The target, a predicted bacterial phosphohydrolase: MRIHVLSDLHLEFGSFDYPKVDADLVVLAGDTHVKLNGAKWAIENIPDVPTLYILGNHEYYGEKLPKLSSKLKELCEGTNIHILENNVFEHKGYRFFGATLWTDMSLHGDPLVGGVEALRMNDYKRIRHSSTYRKLRPIDTQFQHAGTISKMTKFMESGDPANSIIITHHAPSIRSLPHQRRNELISCAYTSHLDDLVEELNPLLWIHGHIHHSQDYNIGKTRILSNPRAYVDSPNTGFEPELVIDLEDELERYRAQ

The starting binder, a nanobody: EVQLVESGGGVVQPGRSLRLSCAASGFSIYNFAMHWVRQAPGKGLEWIGNIFGPLPPEYNPSLKSLVTISRDDSTNTLYLQMNSLRAEDTAIYYCARAFGARIGENARLKYWGKGTLVTVSS

The site is mostly helical. One stretch of the target runs from Q142 to E157, another carries D196, L197, E200 and L201, and loops add D104 and H193. The nanobody meets this mix of hydrophobic and acidic side chains with all three CDRs. Residues are numbered sequentially along each chain, not by an antibody scheme.

All structures and binding outcomes here are computed predictions, not experimental observations. Each round makes one or more changes to the binder and compares the result with the template, the best design so far.

Round 1 combines F52D in CDR2 with F99H and A101S in CDR3. Versus the template, the variant is predicted to bind far worse. In the template, F52 rests on target A146 and I149, F99 lies against target T153, E157, E200 and L201, and A101 touches target I149 and S150. The variant cannot be placed reliably. Making these hydrophobic contacts polar is a likely cause, though no single change can be blamed.

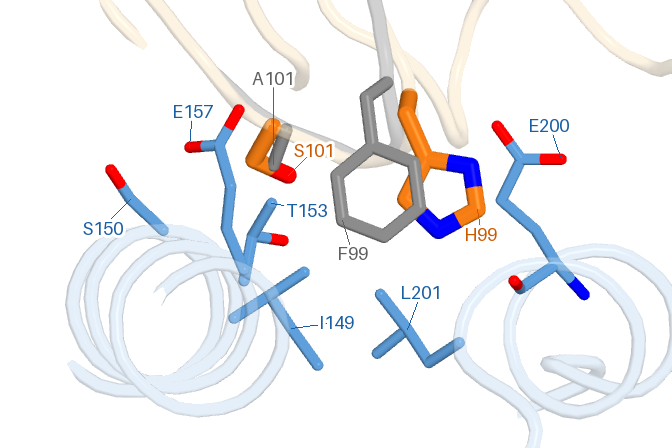
F99H and A101S, overlaid on the template's pose near target I149, S150, T153, E157, E200 and L201, with old side chains gray, new ones orange and target residues blue. The close-ups each come from a single predicted structure, whose polar contacts are dashed; the text follows the consensus of the predictions, so the two can differ.

Round 2 tries F32L in CDR1, and the model reports impaired binding. F32 spans target D196, L197 and E200, whereas leucine reaches only L197. Binder L55 picks up a contact with target F143, but that apparently does not make up for the broad face of the ring.

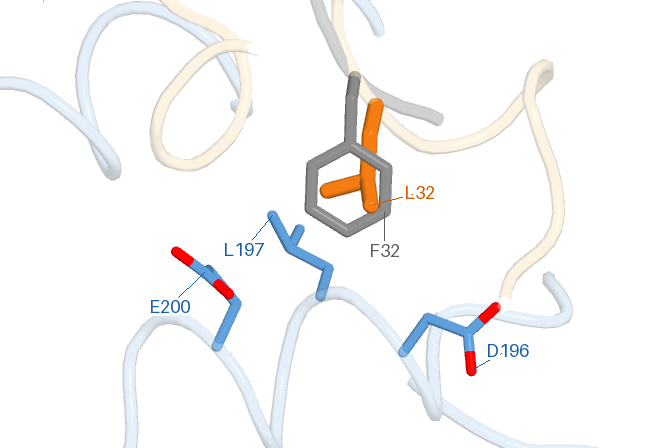
F32L beside target D196, L197 and E200.

Round 3 makes F99N. Following this change, the target is expected to be bound far more weakly than by the template. The ring had covered target L201 and parts of T153, E157 and E200, and no dependable binding pose emerges without it. Even glutamate has a nonpolar stem for a ring to lean on, and a small polar amide is probably a poor substitute.

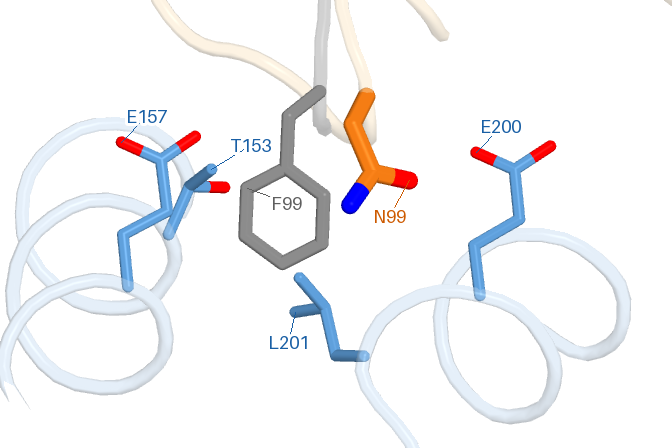
F99N among target T153, E157, E200 and L201.

Round 4 brings E58N, A101G and R108Y. With these, predicted binding holds steady, and the template is kept. Binder position 58 has no lasting target contact in either form, and position 108 only grazes target E157. G101 gives up alanine's packing against target I149 and S150, but its backbone keeps the hydrogen bond to T153 and adds one to S150. That may be an even trade.

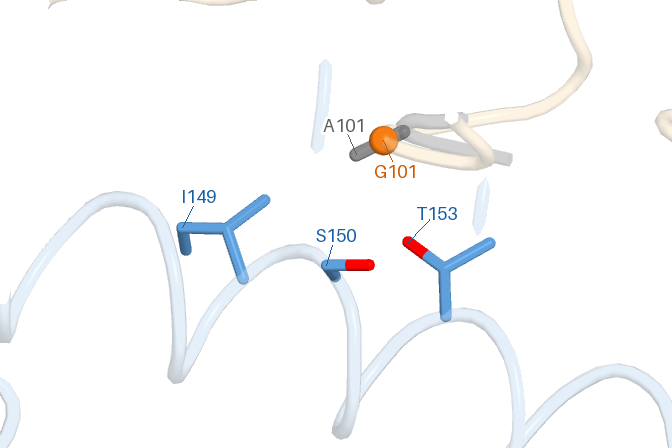
A101G beside target I149, S150 and T153.

Round 5 tests R97G in CDR3, and its predicted consequence for complex formation is a large loss. R97 forms a salt bridge with target E200, which also engages binder K110 and the backbone of binder G100. Glycine has no side chain to offer that acid and may loosen the loop too. The variant's position on the target is uncertain.

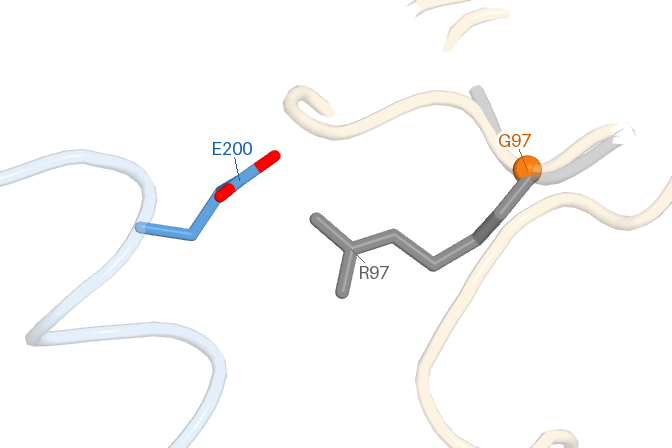
R97G, overlaid on the template's pose, with target E200.

Round 6 introduces G100H, which is predicted to bind far worse than the template. G100 hydrogen bonds to target E200 through its backbone, while the histidine variant finds no convincing fit. Such a close backbone approach may leave no room for a ring, or may need a conformation that glycine adopts more easily.

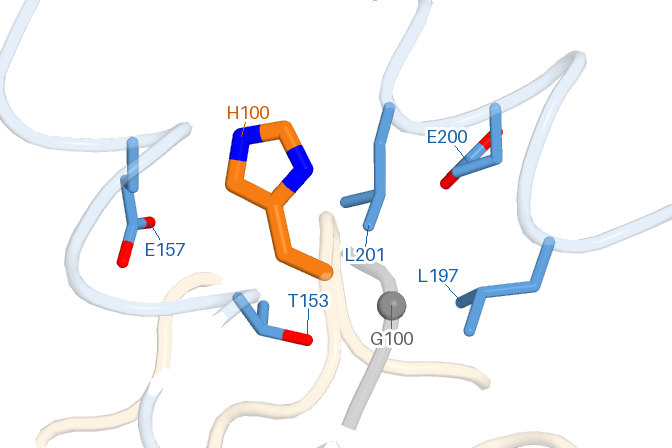
G100H, overlaid on the template's pose, with target T153, E157, L197, E200 and L201.

Round 7 makes R97N, and the model returns severely impaired binding. Once more, a complex with a salt bridge to target E200 gives way to one that cannot be modelled with confidence. Asparagine can form hydrogen bonds but is short and neutral, which suggests that polarity alone cannot replace arginine's reach and charge.

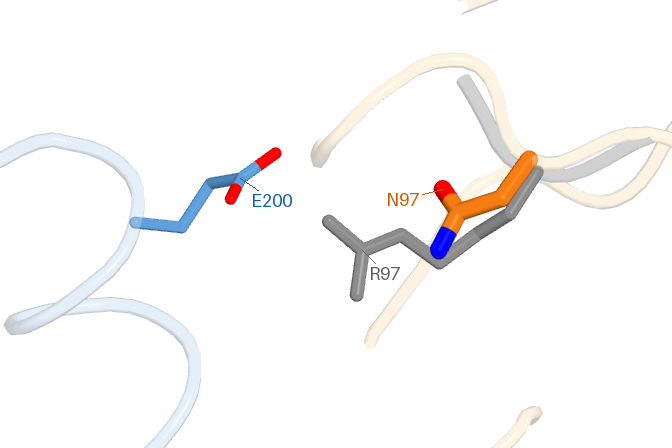
R97N, overlaid on the template's pose, with target E200.

Round 8 turns to CDR2 with P54V. After this change, the target is predicted to be bound far better. Proline contacts target Q142, F143 and A146, while valine keeps Q142 and F143 and exchanges A146 for I139. Its branched side chain may fit this hydrophobic patch better, and removing proline's constraint may help the loop settle. This variant becomes the template.

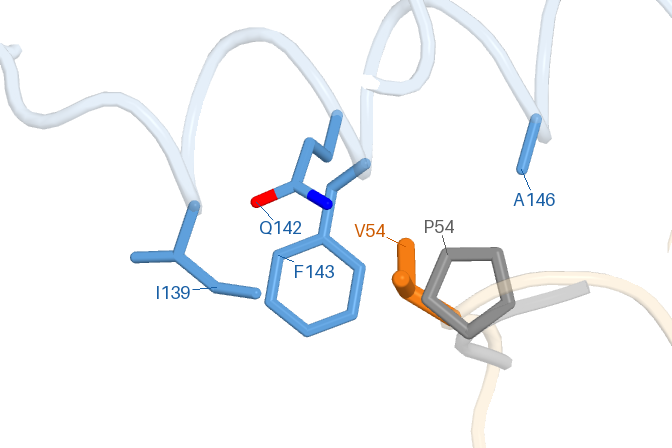
P54V beside target I139, Q142, F143 and A146.

Round 9 tries R102L in CDR3. With it, modelled binding improves. Leucine keeps arginine's contacts with target T153 and K154 but loses those with E157, including a salt bridge. Elsewhere, binder N31 and the backbone of binder S28 gain hydrogen bonds to target D196. The salt bridge may have been worth little, since it held a positive charge next to target K154. R102L is carried forward.

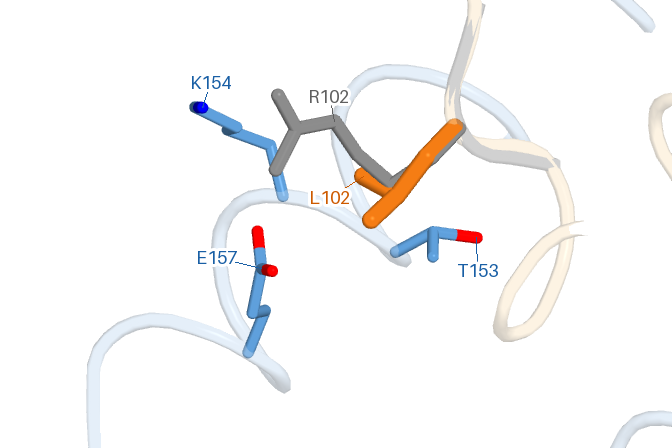
R102L beside target T153, K154 and E157.

Round 10 makes L102S, and the computed effect on complex formation is negligible. Serine replaces packing against target T153 and K154 with a hydrogen bond to E157. Binder A101 gains packing with target S150, while binder S28 and N31 lose their hydrogen bonds to the target. The tie suggests that the previous gain owed more to removing arginine than to adding leucine. The template keeps L102.

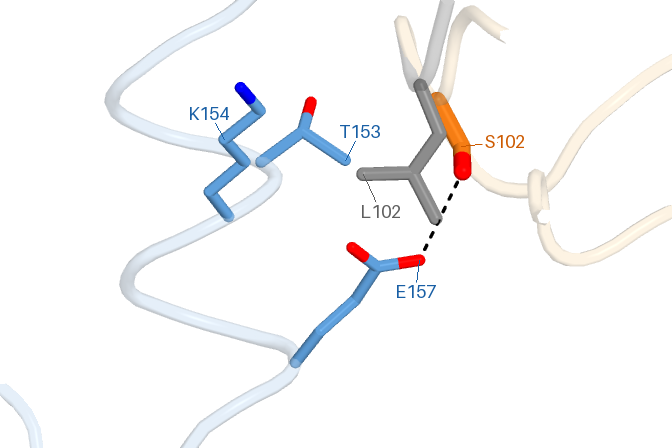
L102S beside target T153, K154 and E157.

Round 11 combines N31Q, A101G and E105P. Versus the template, the variant is predicted to bind better. The longer Q31 keeps the hydrogen bond to the backbone of target H193 and switches its other partner from target D196 to D104. G101 loses contact with target I149 but retains the backbone bonds to S150 and T153. Binder position 105 has no stable target contact before or after, although proline could stiffen CDR3.

Nearby, binder Y30 gains a hydrogen bond to the backbone of target D104 and contacts with S106 and P111. Binder S28 lets go of target D196, and binder F32 of target E200. The gain cannot be assigned to any one change, and all three enter the template.

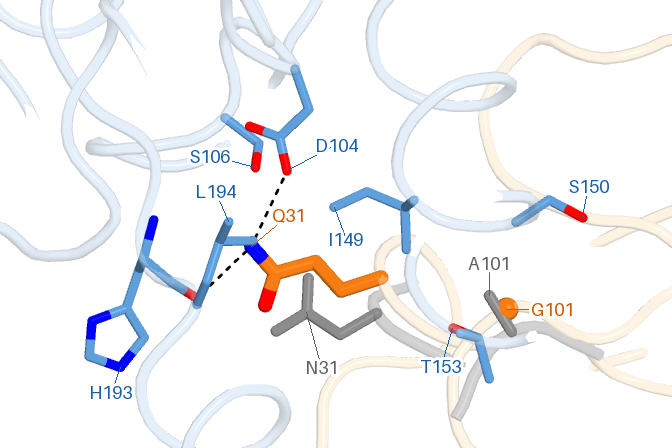
N31Q and A101G with target D104, S106, I149, S150, T153, H193 and L194.

Round 12 brings V54F, R97E and L102R, for which the model gives greatly impaired binding. No trustworthy pose results, so only the old contacts can guide us. Phenylalanine adds bulk where valine met target I139, Q142 and F143, arginine returns beside target K154, and glutamate puts a negative charge where R97 paired with target E200. The charge reversal is a strong suspect given rounds 5 and 7, but it is not isolated here.

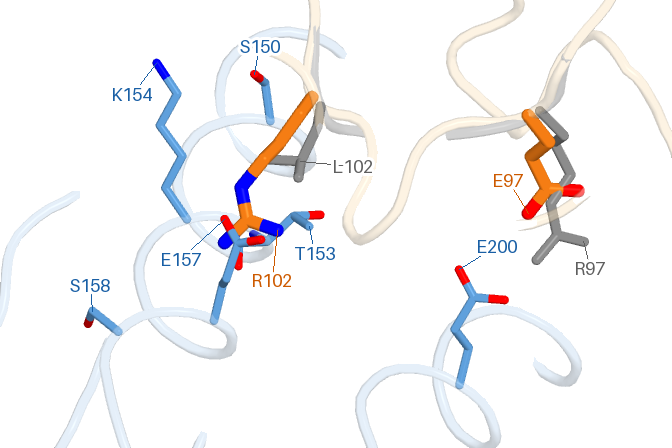
L102R and R97E, overlaid on the template's pose, with target S150, T153, K154, E157, S158 and E200.

Round 13 applies L102S to the current template. Following it, the target is expected to be bound about as well as before. Leucine's packing against target T153 and K154 gives way to glancing contacts with T153 and E157, again suggesting that this position needs little hydrophobic bulk. L102 stays.

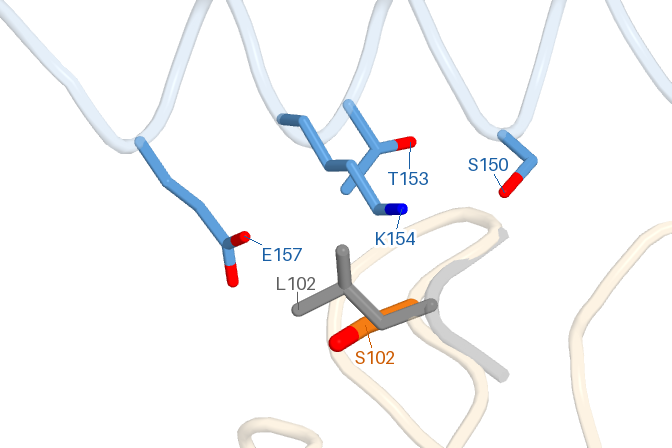
L102S beside target S150, T153, K154 and E157.

Round 14 combines Y30R, F32L and R97K. With these, predicted binding weakens sharply. R30 still touches target P111 and bonds to the backbone of target G109, but loses tyrosine's contacts with D104, S106 and Q142. L32 comes away from target D196 and L197, and binder F99 loses target E157. K97 preserves the salt bridge to target E200, so that bridge alone appears insufficient. F32L was unfavorable by itself and probably contributes, though each change's share is unknown.

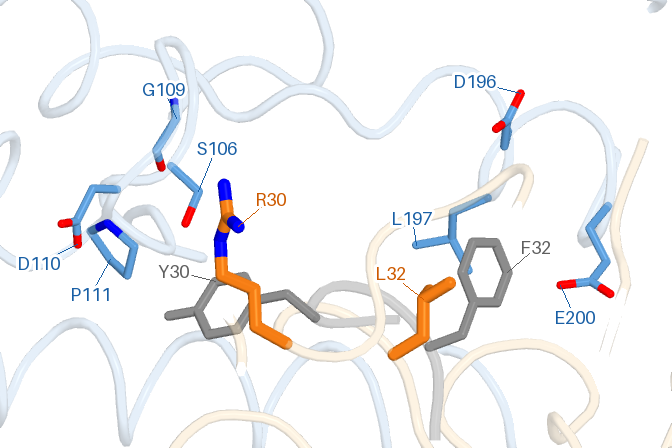
Y30R and F32L with target S106, G109, D110, P111, D196, L197 and E200.

Round 15 tests Y30S, which makes essentially no difference to predicted complex formation. Tyrosine lies against target D104, S106 and P111 and hydrogen bonds to Q142 and the D104 backbone. Serine makes no lasting contact, and binder Q31 also loses its bond to target D104. The contacts do not explain why so much can be given up so cheaply. The template keeps Y30.

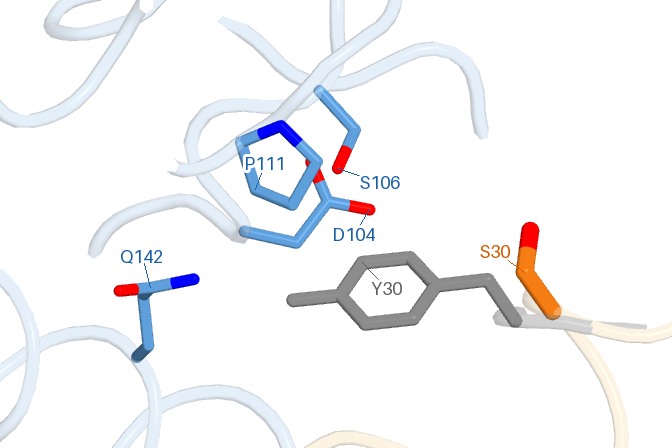
Y30S beside target D104, S106, P111 and Q142.

Round 16 makes G101S, which is predicted to bind worse than the template. Serine touches target I149 and keeps the backbone bond to T153 but loses the one to S150, while binder L102 gains contact with target E157. Alanine also touched I149 and seemed comparable to glycine in round 4, so the trouble may be a polar hydroxyl in a tight, partly hydrophobic spot.

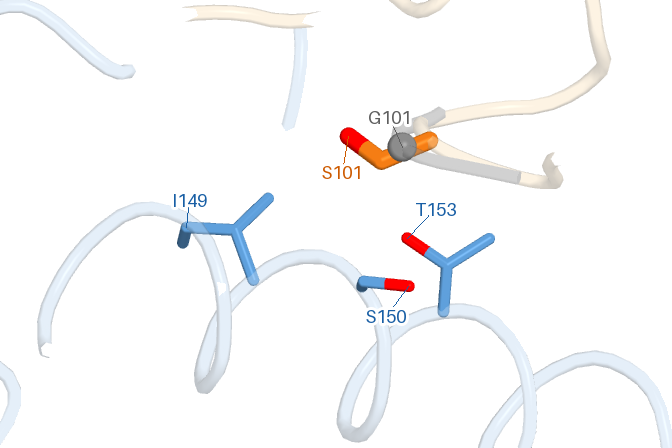
G101S beside target I149, S150 and T153.

The best design is the template from round 11. It carries N31Q, P54V, A101G, R102L and E105P, and is predicted to bind far better than the starting nanobody, with a confidently modelled interface.

Its sequence: EVQLVESGGGVVQPGRSLRLSCAASGFSIYQFAMHWVRQAPGKGLEWIGNIFGVLPPEYNPSLKSLVTISRDDSTNTLYLQMNSLRAEDTAIYYCARAFGGLIGPNARLKYWGKGTLVTVSS

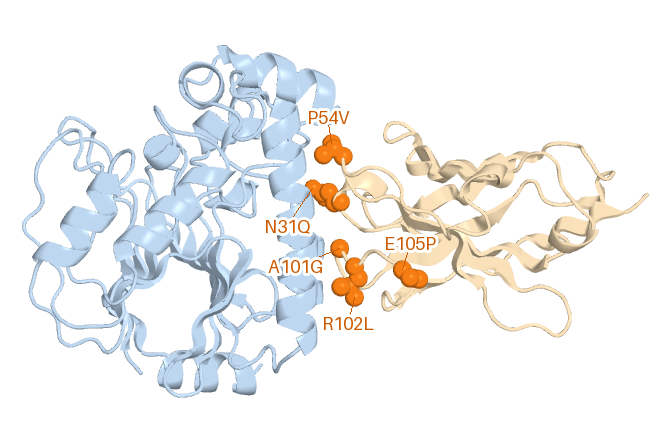
The whole final complex, with the target pale blue, the binder pale orange and the side chains that differ from the start as orange spheres.

Against this target, the predictions favor a binder anchored by CDR3 around target E200. That means arginine at binder position 97 for the salt bridge, phenylalanine at 99 against target T153 and L201, and glycine at 100 for a close backbone approach. They also favor phenylalanine over leucine at 32, facing target D196 and L197, and valine over proline at 54, facing target I139 and F143. Glycine suits binder position 101, whose backbone bonds to target S150 and T153. Binder Q31, F52 and P105 belong to the best design, but none is tested alone.

Other binder positions are more forgiving: 30 accepts tyrosine or serine, and 102 accepts leucine or serine. The predictions argue against arginine at 102, serine at 101, a bulky residue at 100, a small polar one at 99, and removing the positive charge at 97.